Changes to a minibinder against a tetratricopeptide repeat protein

Target, a tetratricopeptide repeat protein from Echinacea: MTDHTIVEADSSFSLGDFKMAEIKYSGFIDHSLHHLAGTESIDKELSLKLATALNNRGQIKYQRVDFAEAIEDYTLALQHRPDFAVAFYNRGQIHYRLGRFQEGISDFQHALAIKPDFPDCHLALQTAQEDMAEMREKTSGVSSNS

Starting binder: MTEEEIRRRIREELEPLKAEYRERIDAVAEKELGGPPNPFNEEGVTEYLRAARKVQQDYERRAEEIRRRVRSQ

Modelled complex:
């Protein structure tokens, strides 16, 4: 896959053609993963593009309410670009949305360690911490949700 | 029914609920953020997160009702 494929995927995403955007991102992702697995050398440029494509596909899956699949894409993006503040933030938001406050807080903290000037993330972290404290207060001493 | 048929039917019955969920999330974002979320918003972020989580909780309850019903058939 070439840089033109990613540009076309981004264009499809911007136009709201999420099915086509996902197909194009998936094609690029599959090709890139196969290439990286077949080489011993580190291709940093390809790994960064792969991480971006995974993050964007994760956003499409998130929009479709495919949260587990979106988390998988964000997680793989972070494996290929560990300093991807936006991917930490995006994964943390899904964790928060799902009531997994500790996981969300951890992701927000990682994002802020990478990018301290990230106002949305700072507010999200504060919100998650406040809501976790409130939830523990309401469920104090009870392990009922397993 | 087979496990694959059960999963397929659940996906089919969840689709309208997912569409409703997306509409409700878009409405929350418009109300609290003035539009789609972006990384530079500061106003309304807490309100958005909490309102969206309430929408999420309602979705999860209704989705679980669908799963339970389909698996009991």

All structures and shifts in binding described here were computed, and none was checked by measurement.

Step 1. With binder glycine 44 changed to alanine and glutamine 56 to isoleucine, the starting design remained the better predicted binder by far. No reliable pose emerged for the variant. Gly44, in the loop, had made no steady contact, while Gln56 on helix 2 had rested against target Arg97. A branched, nonpolar isoleucine may have suited that charged neighbor poorly, though the changes were not separated.

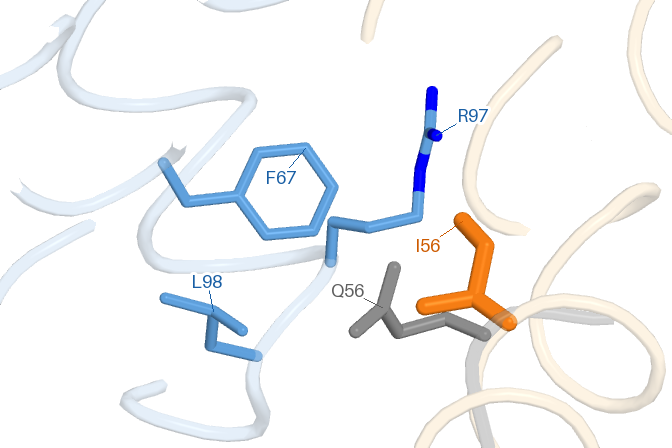
Glutamine 56 to isoleucine on the earlier pose, with the old side chain gray, the new orange, and target Phe67, Arg97 and Leu98 blue. The close-ups each come from a single predicted structure, whose polar contacts are dashed; the description keeps to bonds found in a majority of the models.

Step 2. Changing arginine 22 to phenylalanine and glycine 44 to alanine gave a firmer predicted hold than the start. On helix 1, Arg22 had grazed target Arg64, whereas Phe22 made a nonpolar contact with target Val65. Ala44 found no steady partner. The pose shifted, with binder Lys18 gaining a hydrogen bond to the target's Arg64 backbone and binder Tyr48 losing one to target Arg97. Either change could have helped, and both were carried forward as the current lead.

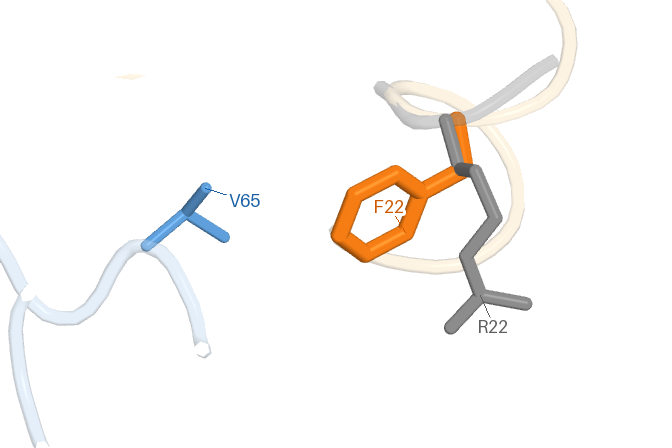
Arginine 22 to phenylalanine on the new pose, beside target Val65.

Step 3. Against the current lead, glutamate 42 to leucine with arginine 50 to lysine conferred greatly diminished predicted binding. Binder residue 42 left target Leu123 and the like-charged Asp120 for Gln93, and Lys50 kept the salt bridges to target Glu130 and Asp131, adding Glu134. These seemingly favorable contacts did not explain the result. The cost may have come from the shifted pose, which separated binder Leu49 from target Arg97 and binder Lys18 from target Val65.

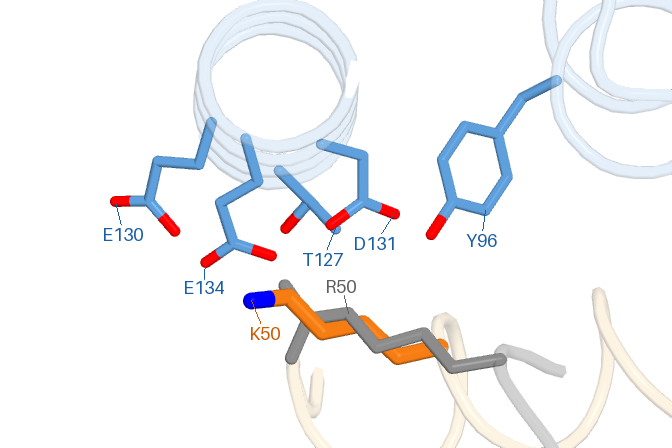
Arginine 50 to lysine, near target Thr127, Glu130, Asp131 and Glu134.

Step 4. Leucine 49 to glutamine with arginine 53 to methionine was predicted to be highly detrimental to binding. Leu49 had lain against target Tyr96 and Arg97, but polar Gln49 held no steady contact. Met53 touched both of those residues, yet could not reproduce arginine's hydrogen bonds to target Tyr96 or its salt bridge to Asp131. Helix 2 probably suffered from losing nonpolar packing and polar anchoring together.

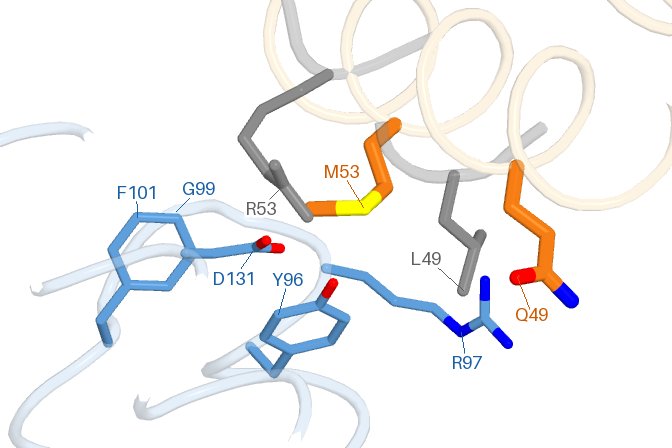
Arginine 53 to methionine and leucine 49 to glutamine, with target Tyr96, Arg97, Phe101 and Asp131.

Step 5. Upon changing lysine 18 to glutamine and glutamate 60 to phenylalanine, the complex was predicted to form far less readily. The variant could not be placed with confidence. Lys18 had formed a salt bridge with target Asp66, which neutral glutamine could not supply. Glu60 had sat against target Phe67 and Leu98, a nonpolar patch that may nonetheless have lacked room for a ring.

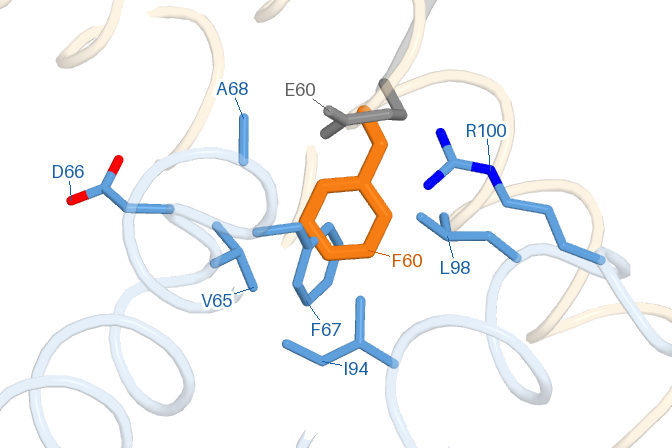
Glutamate 60 to phenylalanine on the earlier pose, near target Asp66, Phe67 and Leu98.

Step 6. With glutamate 42 changed to isoleucine and glutamine 57 to tryptophan, the current lead was roughly matched in predicted binding. Ile42 kept the contact with target Leu123, and Trp57 reached across target Leu98, Gly99 and Met135. As the pose moved, however, binder Tyr59 and Glu60 came away from target Phe67. Gains and losses may have cancelled, and neither change was kept.

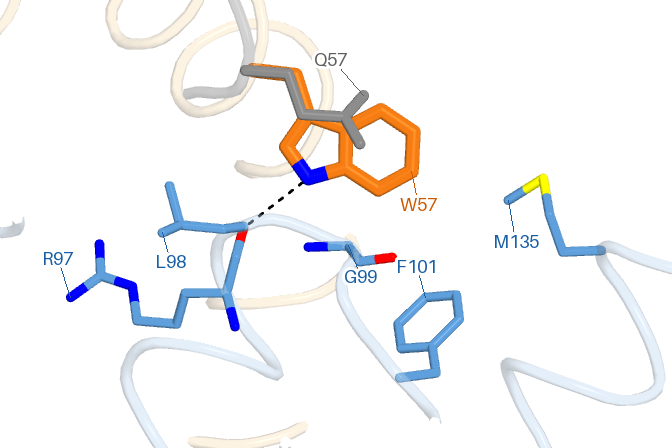
Glutamine 57 to tryptophan, with target Arg97, Leu98, Gly99 and Met135.

Step 7. Changing arginine 7 to glutamine and arginine 67 to alanine left the modelled hold far looser than the current lead's. No dependable pose was found. Binder Arg7 had no steady partner and binder Arg67 had only brushed target Ala68, so the contacts did not account for so large a drop.

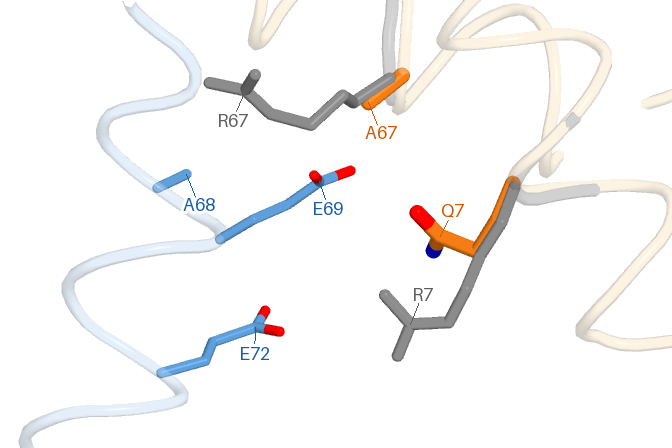
Arginine 67 to alanine and arginine 7 to glutamine on the earlier pose, with target Ala68, Glu69 and Glu72.

Step 8. Arginine 11 to glutamate with arginine 68 to glutamate conferred essentially no change in predicted binding. Neither position, one on each helix, engaged the target steadily before or after, which probably explained why reversing both charges was tolerated. The current lead stayed as it was.

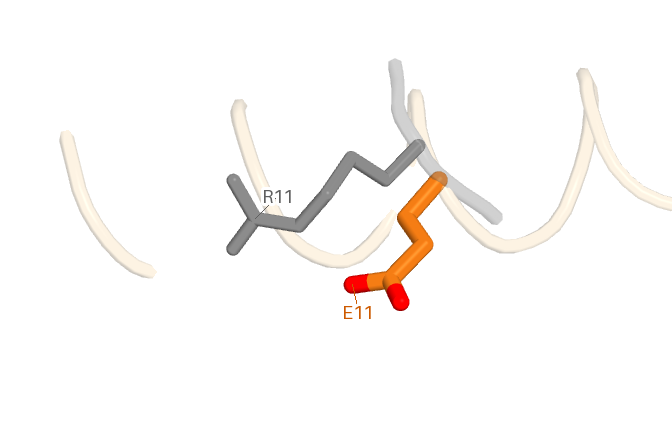
Arginine 11 to glutamate, with no target residue near enough to draw.

Step 9. Applied to the current lead, lysine 18 to aspartate with glutamine 56 to methionine was predicted to harm binding severely. The variant had no trustworthy pose. Aspartate put a negative charge where lysine had paired with target Asp66, making repulsion a plausible cause. Replacing Gln56, which had leaned on target Arg97, may also have contributed.

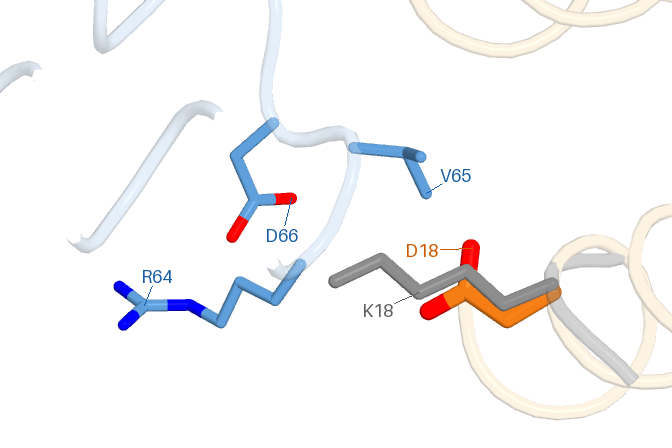
Lysine 18 to aspartate on the earlier pose, by target Arg64, Val65 and Asp66.

Step 10. Upon changing phenylalanine 22 back to arginine and threonine 46 to proline, the complex was predicted to form more readily. Residue 22 moved from target Val65 to Gln63, and Pro46, like threonine before it, only skimmed target Thr127. The pose shifted, bringing binder Pro39 and Phe40 onto target Phe13, with a hydrogen bond from the Pro39 backbone to target Gln59. Proline restricts the backbone, and at the start of helix 2 it may have helped position the preceding loop. This variant became the current lead.

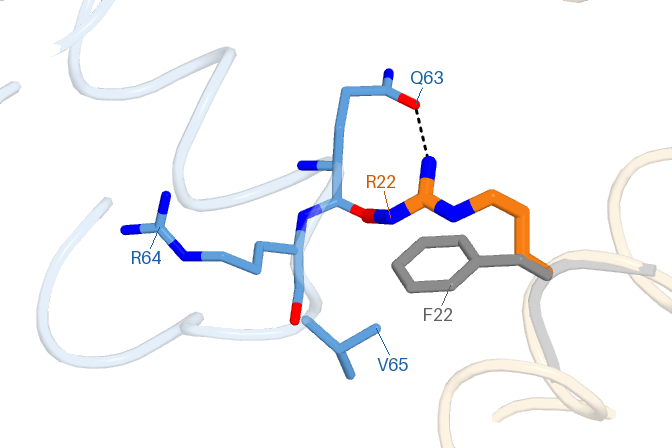
Phenylalanine 22 to arginine on the new pose, with target Gln63, Arg64 and Val65.

Step 11. With leucine 49 changed to phenylalanine and arginine 53 to histidine, the current lead remained much the better predicted binder. Phe49 kept target Tyr96 and Ala124 but exchanged Thr127 for Gln93. His53 still met target Tyr96 and Phe101, but this shorter, mostly neutral side chain made no salt bridge to Asp131. That loss, or the added bulk at 49, may have unsettled the fit, as binder Pro39 also left target Phe13.

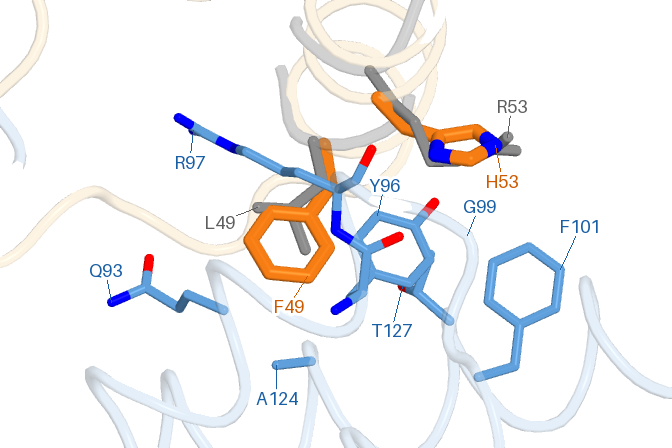
Arginine 53 to histidine and leucine 49 to phenylalanine, among target Gln93, Tyr96, Phe101 and Ala124.

Step 12. Changing lysine 18 to tyrosine and proline 46 to threonine made the predicted hold much looser than the current lead's. No convincing pose remained. Tyrosine lacked the charge to pair with target Asp66, and threonine removed proline's backbone restraint, so either change could have been responsible.

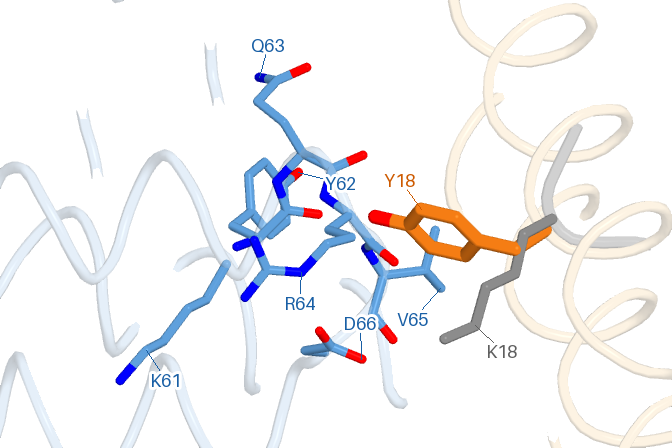
Lysine 18 to tyrosine on the earlier pose, near target Arg64, Val65 and Asp66.

Step 13. Glutamate 42 to aspartate with alanine 52 to asparagine conferred sharply diminished binding in the prediction. Asp42 retained the hydrogen bonds that Glu42 now made to target Tyr62, Tyr89 and Gln93, and the salt bridge to Arg97, but lost its packing against Tyr62. Asn52 still touched target Arg97. Binder Pro39 came off target Phe13 and Gln59, suggesting that the shorter acid or the larger residue 52 displaced the loop.

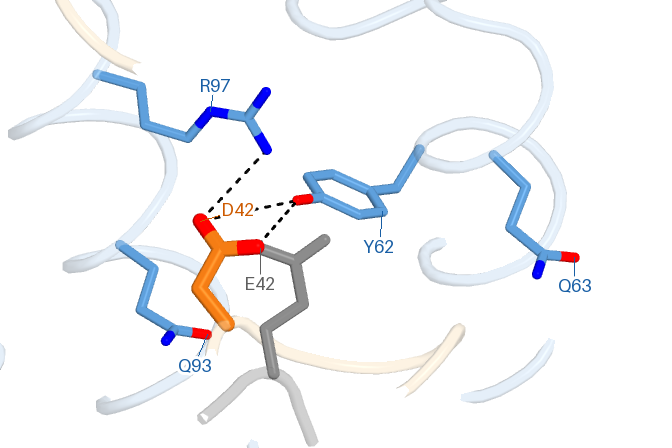
Glutamate 42 to aspartate, with target Tyr62, Gln63, Gln93 and Arg97.

Step 14. Tyrosine 21 to leucine with arginine 22 to tyrosine was predicted to be very damaging to binding. The variant's placement was uncertain. Tyr21 had covered target Val65 and hydrogen-bonded to Arg97, a bond that leucine's side chain could not make. The contact between Arg22 and target Gln63 may have mattered too.

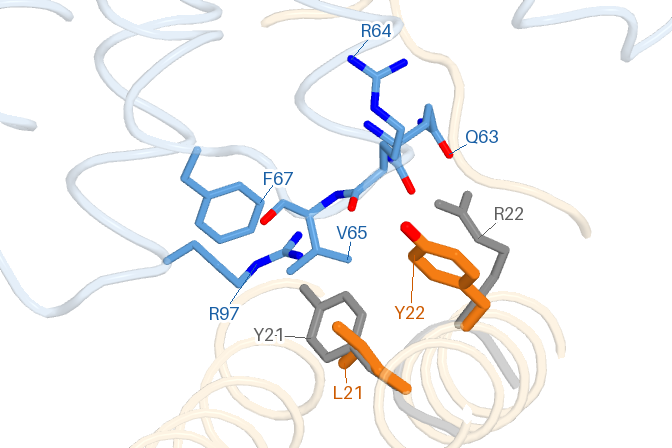
Arginine 22 to tyrosine and tyrosine 21 to leucine on the earlier pose, with target Gln63, Val65 and Arg97.

Step 15. Upon changing proline 39 to phenylalanine and alanine 44 to tyrosine, the modelled complex formed much less readily. Residue 39 left target Phe13 and Gln59 for Tyr62 and Gln63. Ala44 had nestled against target Asp120 and Ala124, its backbone bonded to Asp120, whereas Tyr44 lay against target Gln93. The rings were probably too large for the loop's previous seat.

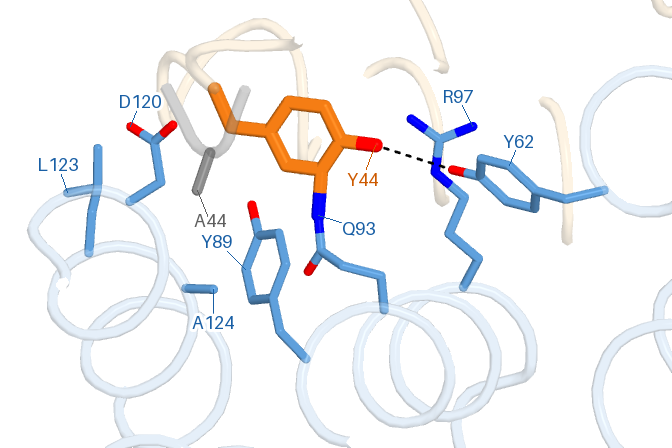
Alanine 44 to tyrosine, near target Gln93, Asp120 and Ala124.

Step 16. With arginine 22 changed to histidine and alanine 52 to glutamate, the current lead was still expected to bind far better. His22 bonded to the target's Gln63 backbone and touched Val65. Glu52 gained a salt bridge to target Arg97 and a hydrogen bond to Tyr62, but binder Glu42 lost its bonds to target Tyr62 and Gln93. The new acid may have competed for partners that already held the loop.

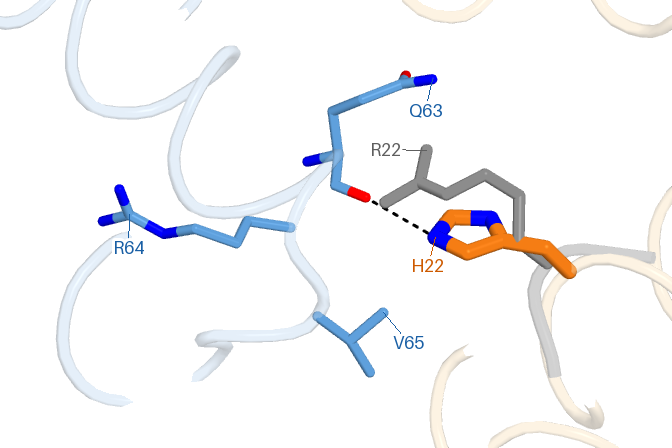
Arginine 22 to histidine, beside target Gln63, Arg64 and Val65.

Step 17. Changing phenylalanine 40 to valine and asparagine 41 to valine gave a far looser computed hold than the current lead's. Phe40 had pressed against target Phe13 and Asn56, its backbone bonded to Asn90. Val40 merely grazed target Gln63, and Val41 lost asparagine's light contacts. The pose shifted and binder Pro39 also left its partners, suggesting that small, branched side chains could not preserve the loop's packing or shape.

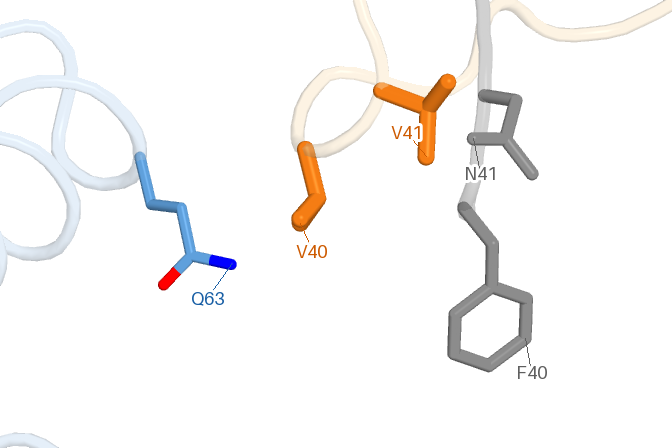
Phenylalanine 40 to valine and asparagine 41 to valine on the new pose, with target Gln63.

Step 18. Against the current lead, alanine 44 to proline with leucine 49 to phenylalanine conferred much weaker predicted binding. Pro44 touched target Asp120, Leu123 and Ala124 but, having no amide hydrogen, could not donate a backbone bond to Asp120. Phe49 again traded target Thr127 for Gln93, and binder Pro39 again left target Phe13, as in step 11. Both changes were plausible contributors.

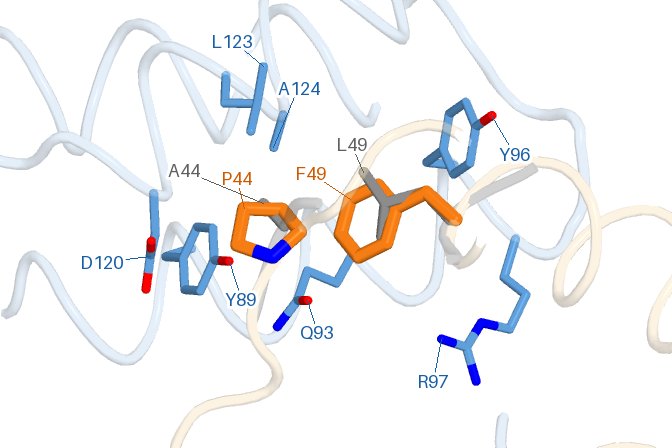
Leucine 49 to phenylalanine and alanine 44 to proline, with target Gln93, Tyr96, Asp120 and Ala124.

The best design overall came from step 10: MTEEEIRRRIREELEPLKAEYRERIDAVAEKELGGPPNPFNEEAVPEYLRAARKVQQDYERRAEEIRRRVRSQ

It differed from the start only by glycine 44 to alanine and threonine 46 to proline, neither of which was tried alone. It was predicted to bind far better than the start, with a confidently modelled interface.

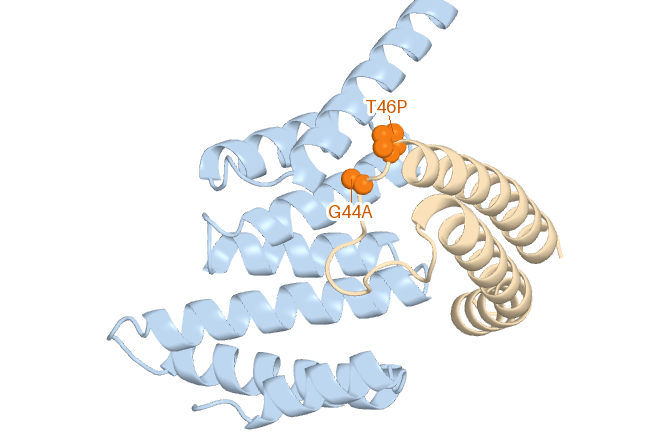
The final complex, with the target pale blue, the binder pale orange and side chains that differ from the start as orange spheres.

The predictions favored a binder whose loop lay closely against the target, with a small alanine at 44 beside target Asp120 and Ala124 and a proline at 46 opening helix 2. In that arrangement, binder Pro39 and aromatic Phe40 met target Phe13, and the long acidic side chain of Glu42 reached target Tyr62 and Arg97. Several of the loop's hydrogen bonds came from its backbone, so its shape probably mattered alongside its side chains.

On helix 2, they favored an aliphatic leucine at 49 against target Tyr96, a small alanine at 52 and glutamine at 56 against target Arg97, and arginines at 50 and 53 facing the target's acidic Glu130 and Asp131 patch. On helix 1, they favored positive Lys18 for target Asp66 and a tyrosine at 21 spanning target Val65 and Arg97.

Because changes came in pairs, the evidence against any one was indirect. Still, the predictions argued against removing the positive charge at binder positions 18 or 53, putting aromatic rings at 39, 44 or 49, shortening 40 or 42, and enlarging 52. New local contacts did not improve predicted binding when the loop lost its own.